# Side-chain edits to a minibinder against thioredoxin

The target is thioredoxin, a small redox protein that reduces disulfides through a pair of active-site cysteines. The binding site covers the active-site region and its neighbouring loops and helices, and the binder is an 86-residue minibinder.

Target sequence: MSEILEIDDDGFEKDVLNSDKPVVVDFWAPWCGPCRAIGPIVEELEATYGNTVKFVKVNVDENPVTPSKYGIKAIPTLIFFKDGKIADQITGMVSKSKLEAAIKAL

Starting binder sequence: SNYRVSRFNGKTLFTLTSPEGYEAMVEDMEERFDLSEEDLEFIEEEYETFLEYVELYADEPDVIVELTFAITKEGKLKAASVSAHQ

All structures and binding outcomes described here are computed, and none is measured.

In the starting model, binder Phe8, Leu13, Thr68, Ala70, Ala79 and Ser81 gather around target Trp31. The backbone of binder Ala80, in the fourth strand, hydrogen-bonds to that of target Lys73 and Ile75. Salt bridges join binder Lys11 to target Asp61 and binder Asp39 to target Lys73. Each candidate carries one edit and is compared with the parent sequence, the best design at that point.

## 1. Glu46 to Asp

Predicted binding under the Glu46 to Asp edit is severely impaired. Glu46, in the binder's second helix, only grazes target Ala74, yet the Asp variant cannot be placed reliably on the target. Asp keeps the negative charge and holds it closer to the helix backbone, but so faint an original contact does not explain the loss.

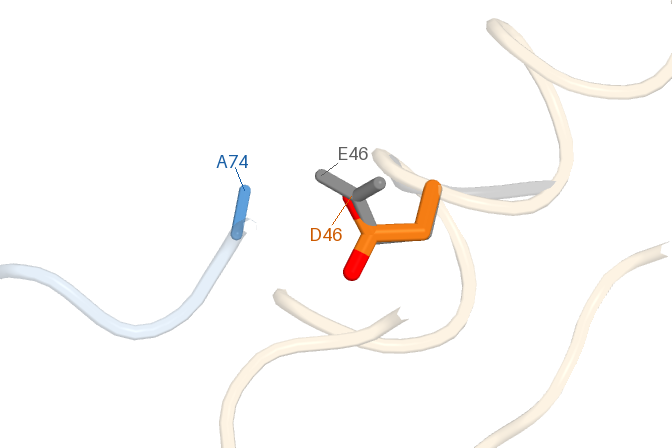
Glu46 to Asp near target Ala74, with the variant laid onto the parent's pose; the old side chain is gray, the new one orange and target residues blue. The close-ups each come from a single predicted structure, whose polar contacts are dashed; a bond that most other predictions lack is treated as absent in the text.

## 2. Glu46 to Gln

With Glu46 to Gln, predicted binding improves. Gln brushes target Ala74 just as Glu does. Elsewhere, binder Lys78 loses its hydrogen bond to the backbone of target Val60, and binder Ala79 leaves target Lys73, so the contacts do not account for the gain. Taken with the Asp result, this suggests that a neutral side chain suits the position better than an acid. Gln46 enters the parent sequence.

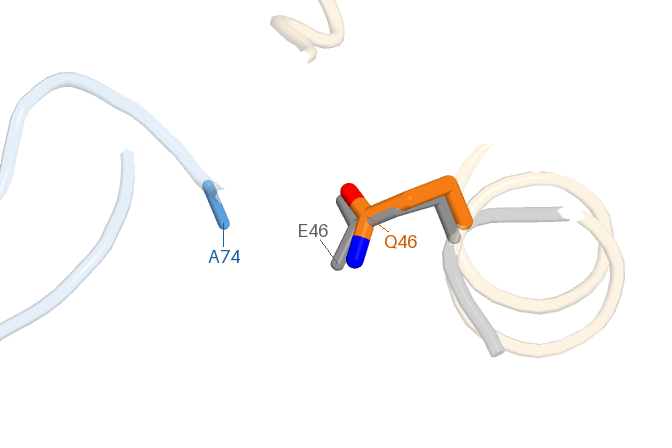
Glu46 to Gln, shown with target Ala74.

## 3. Ala80 to Met

Changing Ala80 to Met leaves a much weaker predicted binder. In the parent, this strand residue forms backbone hydrogen bonds with target Lys73 and Ile75; with Met, no dependable binding pose emerges. Such pairing requires the two chains to lie close together, and a long side chain may prevent that approach.

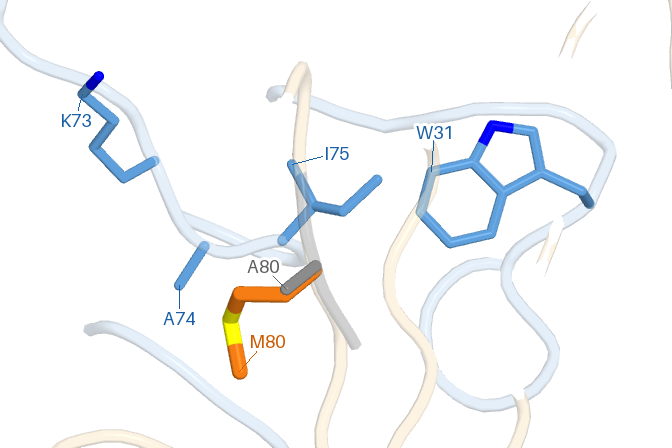
Ala80 to Met, shown with target Trp31, Lys73, Ala74 and Ile75.

## 4. Ala70 to Val

Consider Ala70 to Val, which is predicted to worsen binding greatly. Ala70, in the binder's third strand, rests against target Trp31, whereas the Val variant has no well-defined position on the target. Val is more hydrophobic, but its branched side chain probably takes up room that the tryptophan ring needs.

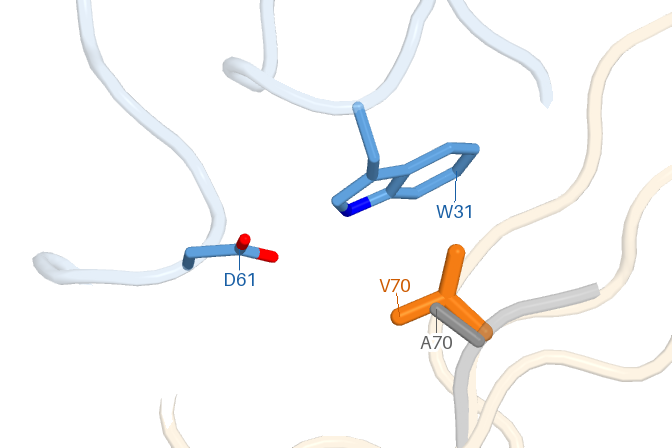
Ala70 to Val near target Trp31 and Asp61, with the variant laid onto the parent's pose.

## 5. Ala80 to Phe

For the Ala80 to Phe variant, predicted affinity falls steeply relative to the parent. As with Met, the backbone pairing with target Lys73 and Ile75 gives way to an uncertain pose. A flexible chain and a rigid ring fare alike, which points to bulk as the likely problem.

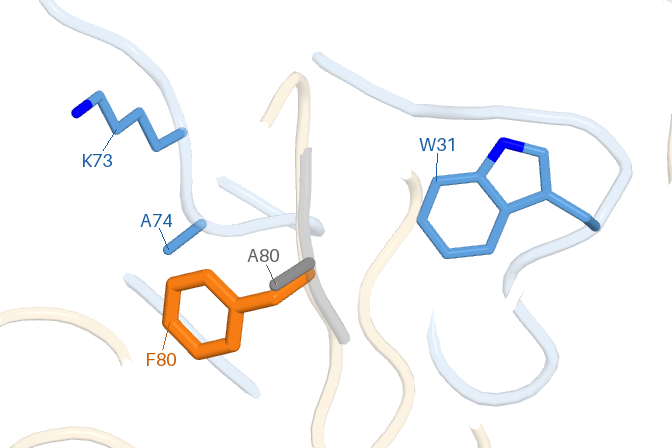
Ala80 to Phe, shown with target Trp31, Lys73 and Ala74.

## 6. Leu77 to Glu

Under Leu77 to Glu, modelled binding is impaired. This binder loop residue trades a glancing contact with target Lys73 for packing against target Pro64. Binder Lys11 picks up a salt bridge to target Asp61, while binder Ala79 loses its contact with target Ile75. The new carboxylate gains no salt bridge of its own, and a charge may be poorly accommodated beside the nonpolar proline ring.

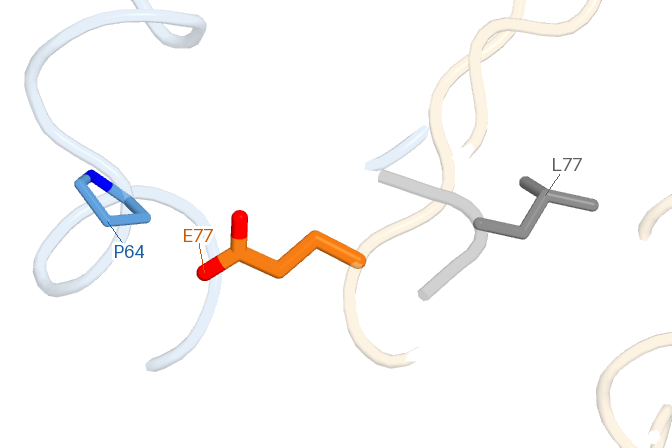
Leu77 to Glu, shown with target Pro64.

## 7. Ser83 to Gly

When Ser83 is changed to Gly, predicted binding improves. Ser83, in the binder's fourth strand, packs against target Pro34, while Gly only skims Pro34 and Met93. Binder His85 now settles against target Gly33 and Pro34, and binder Tyr53 hydrogen-bonds to the backbone of target Met93. In exchange, target Ile75 loses its packing with binder Ala79 and its hydrogen bond from binder Ser81.

Removing the side chain plausibly lets this edge of the binder sit closer to the target. Gly83 joins Gln46 in the parent sequence.

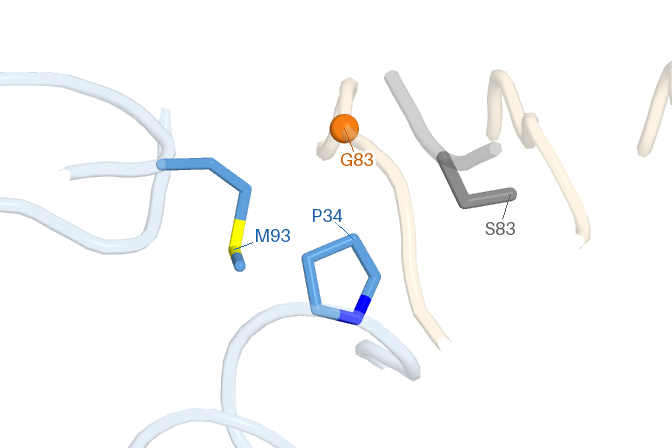
Ser83 to Gly, shown with target Pro34 and Met93.

## 8. Ala80 to Asp

The Ala80 to Asp edit yields a weaker predicted binder. Asp preserves the backbone hydrogen bonds to target Lys73 and Ile75 and adds packing against target Ala74. However, binder Tyr53 loses both its packing and its hydrogen bond with target Met93. All the replacements tried here are larger than Ala, consistent with a tight space in which even Asp shifts the binder.

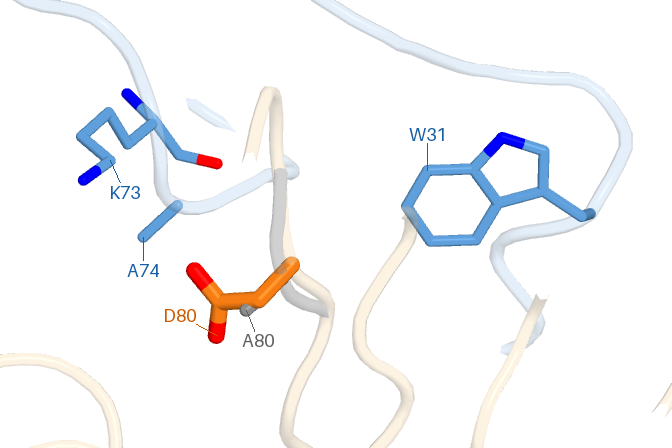
Ala80 to Asp, shown with target Trp31, Lys73 and Ala74.

## 9. Ala70 to Val with Gly83 present

Consider Ala70 to Val on the current parent, where it is predicted to worsen binding. This time the complex has a defined pose, and Val lies against target Trp31 as Ala does. The contacts alone do not explain the decline, although a loss on both parents supports the idea that space beside the ring is limited.

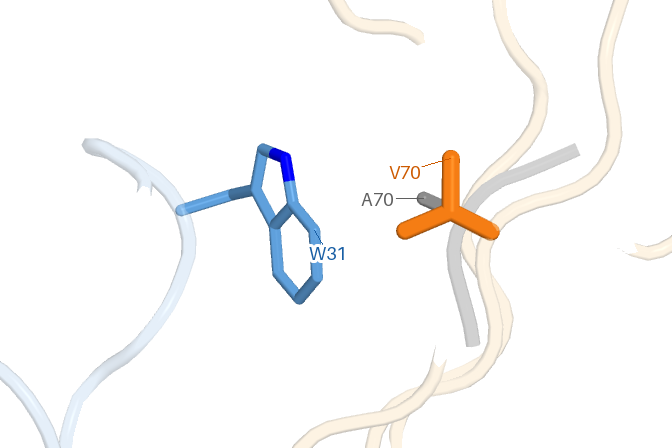
Ala70 to Val, shown with target Trp31.

## 10. Phe42 to His

For the Phe42 to His variant, predicted affinity stays about level. Either ring, projecting from the binder's second helix, packs against target Lys73. Binder Ala79 moves from target Trp31 to Lys73, and binder Val82 gains a backbone hydrogen bond with target Ile75. A smaller, more polar ring appears adequate beside the lysine, but brings no clear advantage, and the parent keeps Phe42.

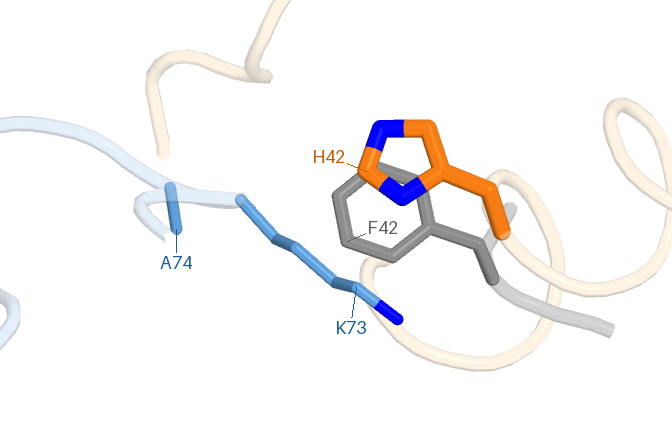
Phe42 to His, shown with target Lys73 and Ala74.

## 11. Ser81 to Leu

Computed binding under Ser81 to Leu is greatly impaired. Ser81, in the binder's fourth strand, fits against target Trp31 and Cys32. Leu gives up that packing and instead forms a backbone hydrogen bond with target Ile75. Binder Lys11, Ala79 and His85 also lose their packing against target Asp61, Trp31 and Gly33, respectively. Such widespread changes suggest that Leu is too large for the space at the active site and displaces the binder.

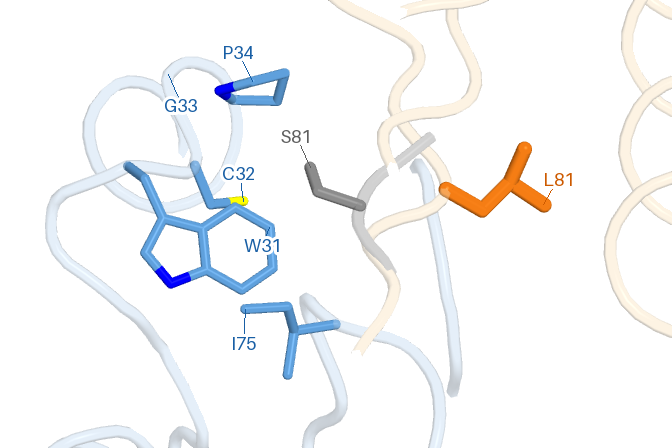
Ser81 to Leu, shown with target Trp31, Cys32, Gly33, Pro34 and Ile75.

## 12. Phe8 to Val

With Phe8 to Val, predicted binding holds at roughly the parent's level. Phe8, in the binder's first strand, lies against target Pro30 and Trp31, whereas Val makes no lasting contact with the target. The ring therefore seems to contribute little, perhaps because other binder residues still surround Trp31. Phe8 remains in the parent sequence.

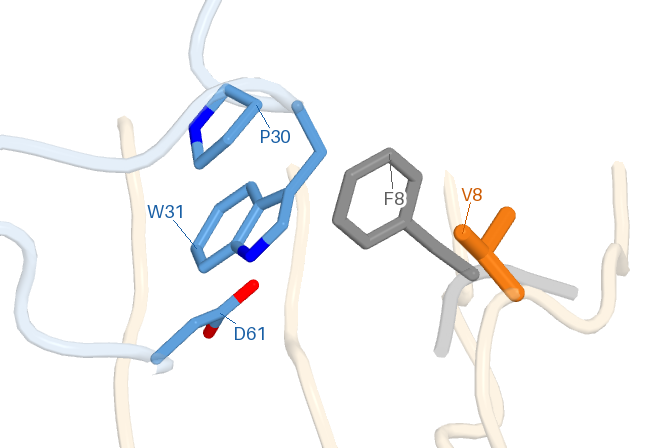
Phe8 to Val, shown with target Pro30, Trp31 and Asp61.

## 13. Lys78 to Phe

Replacing Lys78 with Phe leaves a weaker predicted binder. In the parent, this fourth-strand lysine makes only marginal contact with target Pro64 and Lys73. Phe packs against target Trp31, Val60 and Lys73, binder Phe42 reaches target Ala74, and binder Ala79 forms backbone hydrogen bonds with target Lys73 and Ile75.

Against these gains, Ala79 leaves target Trp31 and binder Tyr53 disengages from target Met93. The rigid ring may win its local contacts by shifting the binder out of a better overall fit.

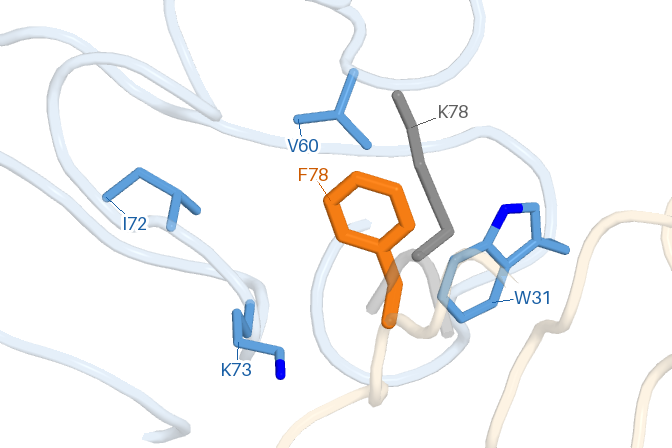
Lys78 to Phe near target Trp31, Val60, Ile72 and Lys73, with the parent binder laid onto the new pose.

## 14. Lys11 to Glu

Consider Lys11 to Glu, which leaves predicted binding essentially unchanged. Lys11, in the binder's second strand, packs against target Asp61, and Glu places a like charge near that acid. Binder Lys78 meanwhile forms a salt bridge with Asp61, which may offset the expected repulsion. The edit is not carried forward.

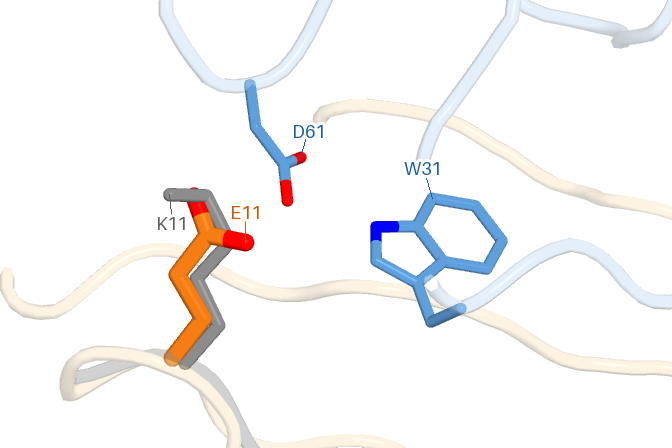
Lys11 to Glu, shown with target Trp31 and Asp61.

## 15. Ala70 to Trp

For the Ala70 to Trp variant, predicted affinity falls sharply. The new ring keeps contact with target Trp31 and extends to target Asp61, while binder Lys11 loses its packing against Asp61. As with Val, added bulk probably crowds a spot that a methyl group already fills well.

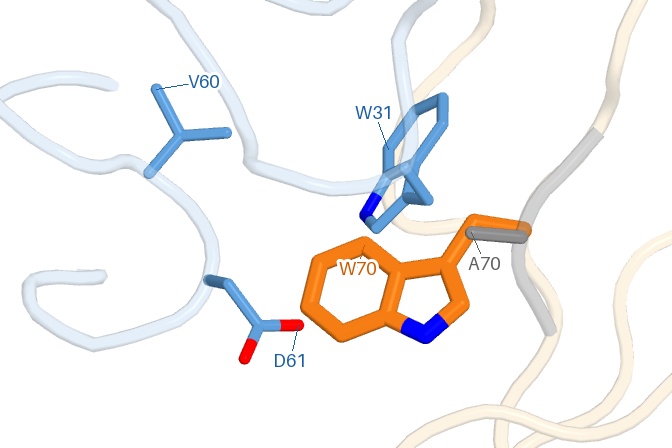
Ala70 to Trp, shown with target Trp31, Val60 and Asp61.

## 16. Lys78 to Leu

Predicted binding under Lys78 to Leu is greatly improved. Where Lys brushes target Pro64 and Lys73, Leu lightly touches these along with Val60, Asp61 and Ile72. Binder Asn9 gains a hydrogen bond to target Asp61, binder Lys11 bonds to the backbone of the same residue, and binder Phe42 packs against target Ala74.

Leu itself makes no close contact, so the benefit may be partly indirect. Hydrophobicity alone cannot explain it, given the Phe result; a moderately sized aliphatic chain seems to suit this partly nonpolar patch while letting its neighbours settle. Leu78 is retained.

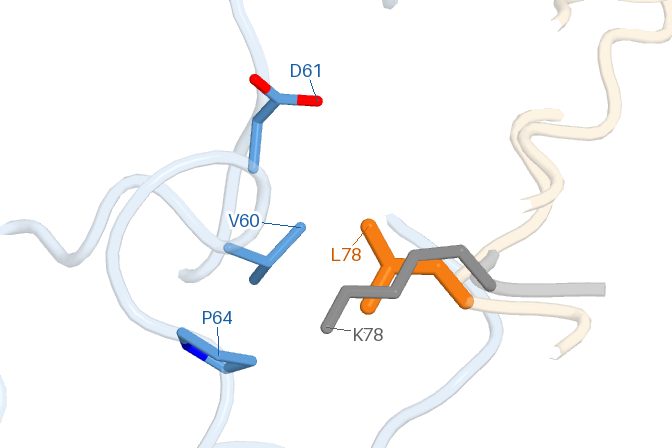
Lys78 to Leu, shown with target Val60, Asp61 and Pro64.

## The final design and what the target favors

The best design combines Glu46 to Gln, Ser83 to Gly and Lys78 to Leu. Its interface is modelled with confidence, and its predicted binding is far better than that of the starting binder.

Final binder sequence: SNYRVSRFNGKTLFTLTSPEGYEAMVEDMEERFDLSEEDLEFIEEQYETFLEYVELYADEPDVIVELTFAITKEGKLLAASVGAHQ

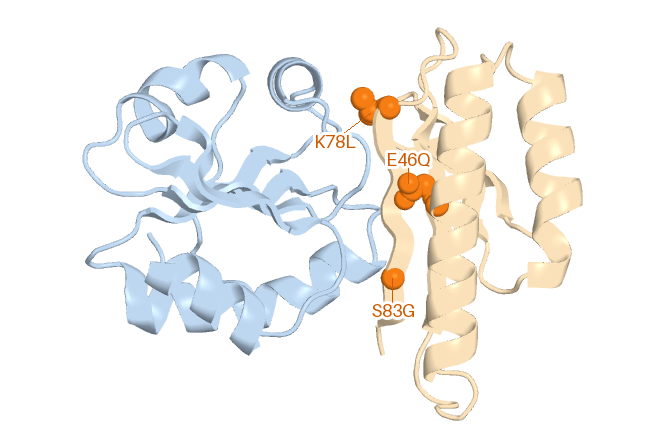
The whole final complex, with the target pale blue, the binder pale orange and side chains that differ from the start as orange spheres.

The predictions favor a close fit around target Trp31 and Cys32, with backbone pairing to target Lys73 and Ile75. Binder positions 70, 80 and 81 carry this core and do best with small residues: Ala, Ala and Ser. Binder Leu13, Thr68 and Ala79 complete the packing on Trp31, although they are not varied here.

Around the core, the models prefer Leu at binder position 78, neutral Gln at 46 and Gly at 83, the last accompanied by His85 against target Gly33 and Pro34 and Tyr53 against target Met93. Binder Asn9 and Lys11 supply polar partners for target Asp61, while Asp39 and Phe42 engage target Lys73. Positions 8, 11 and 42 tolerate Val, Glu and His, respectively, though each is tested only with Lys78 present.

The predictions argue against larger side chains at binder positions 70, 80 and 81, Phe at 78, and acids at 46 and 77. They favor edits that let the whole binder sit well over those that add local contacts at the expense of others.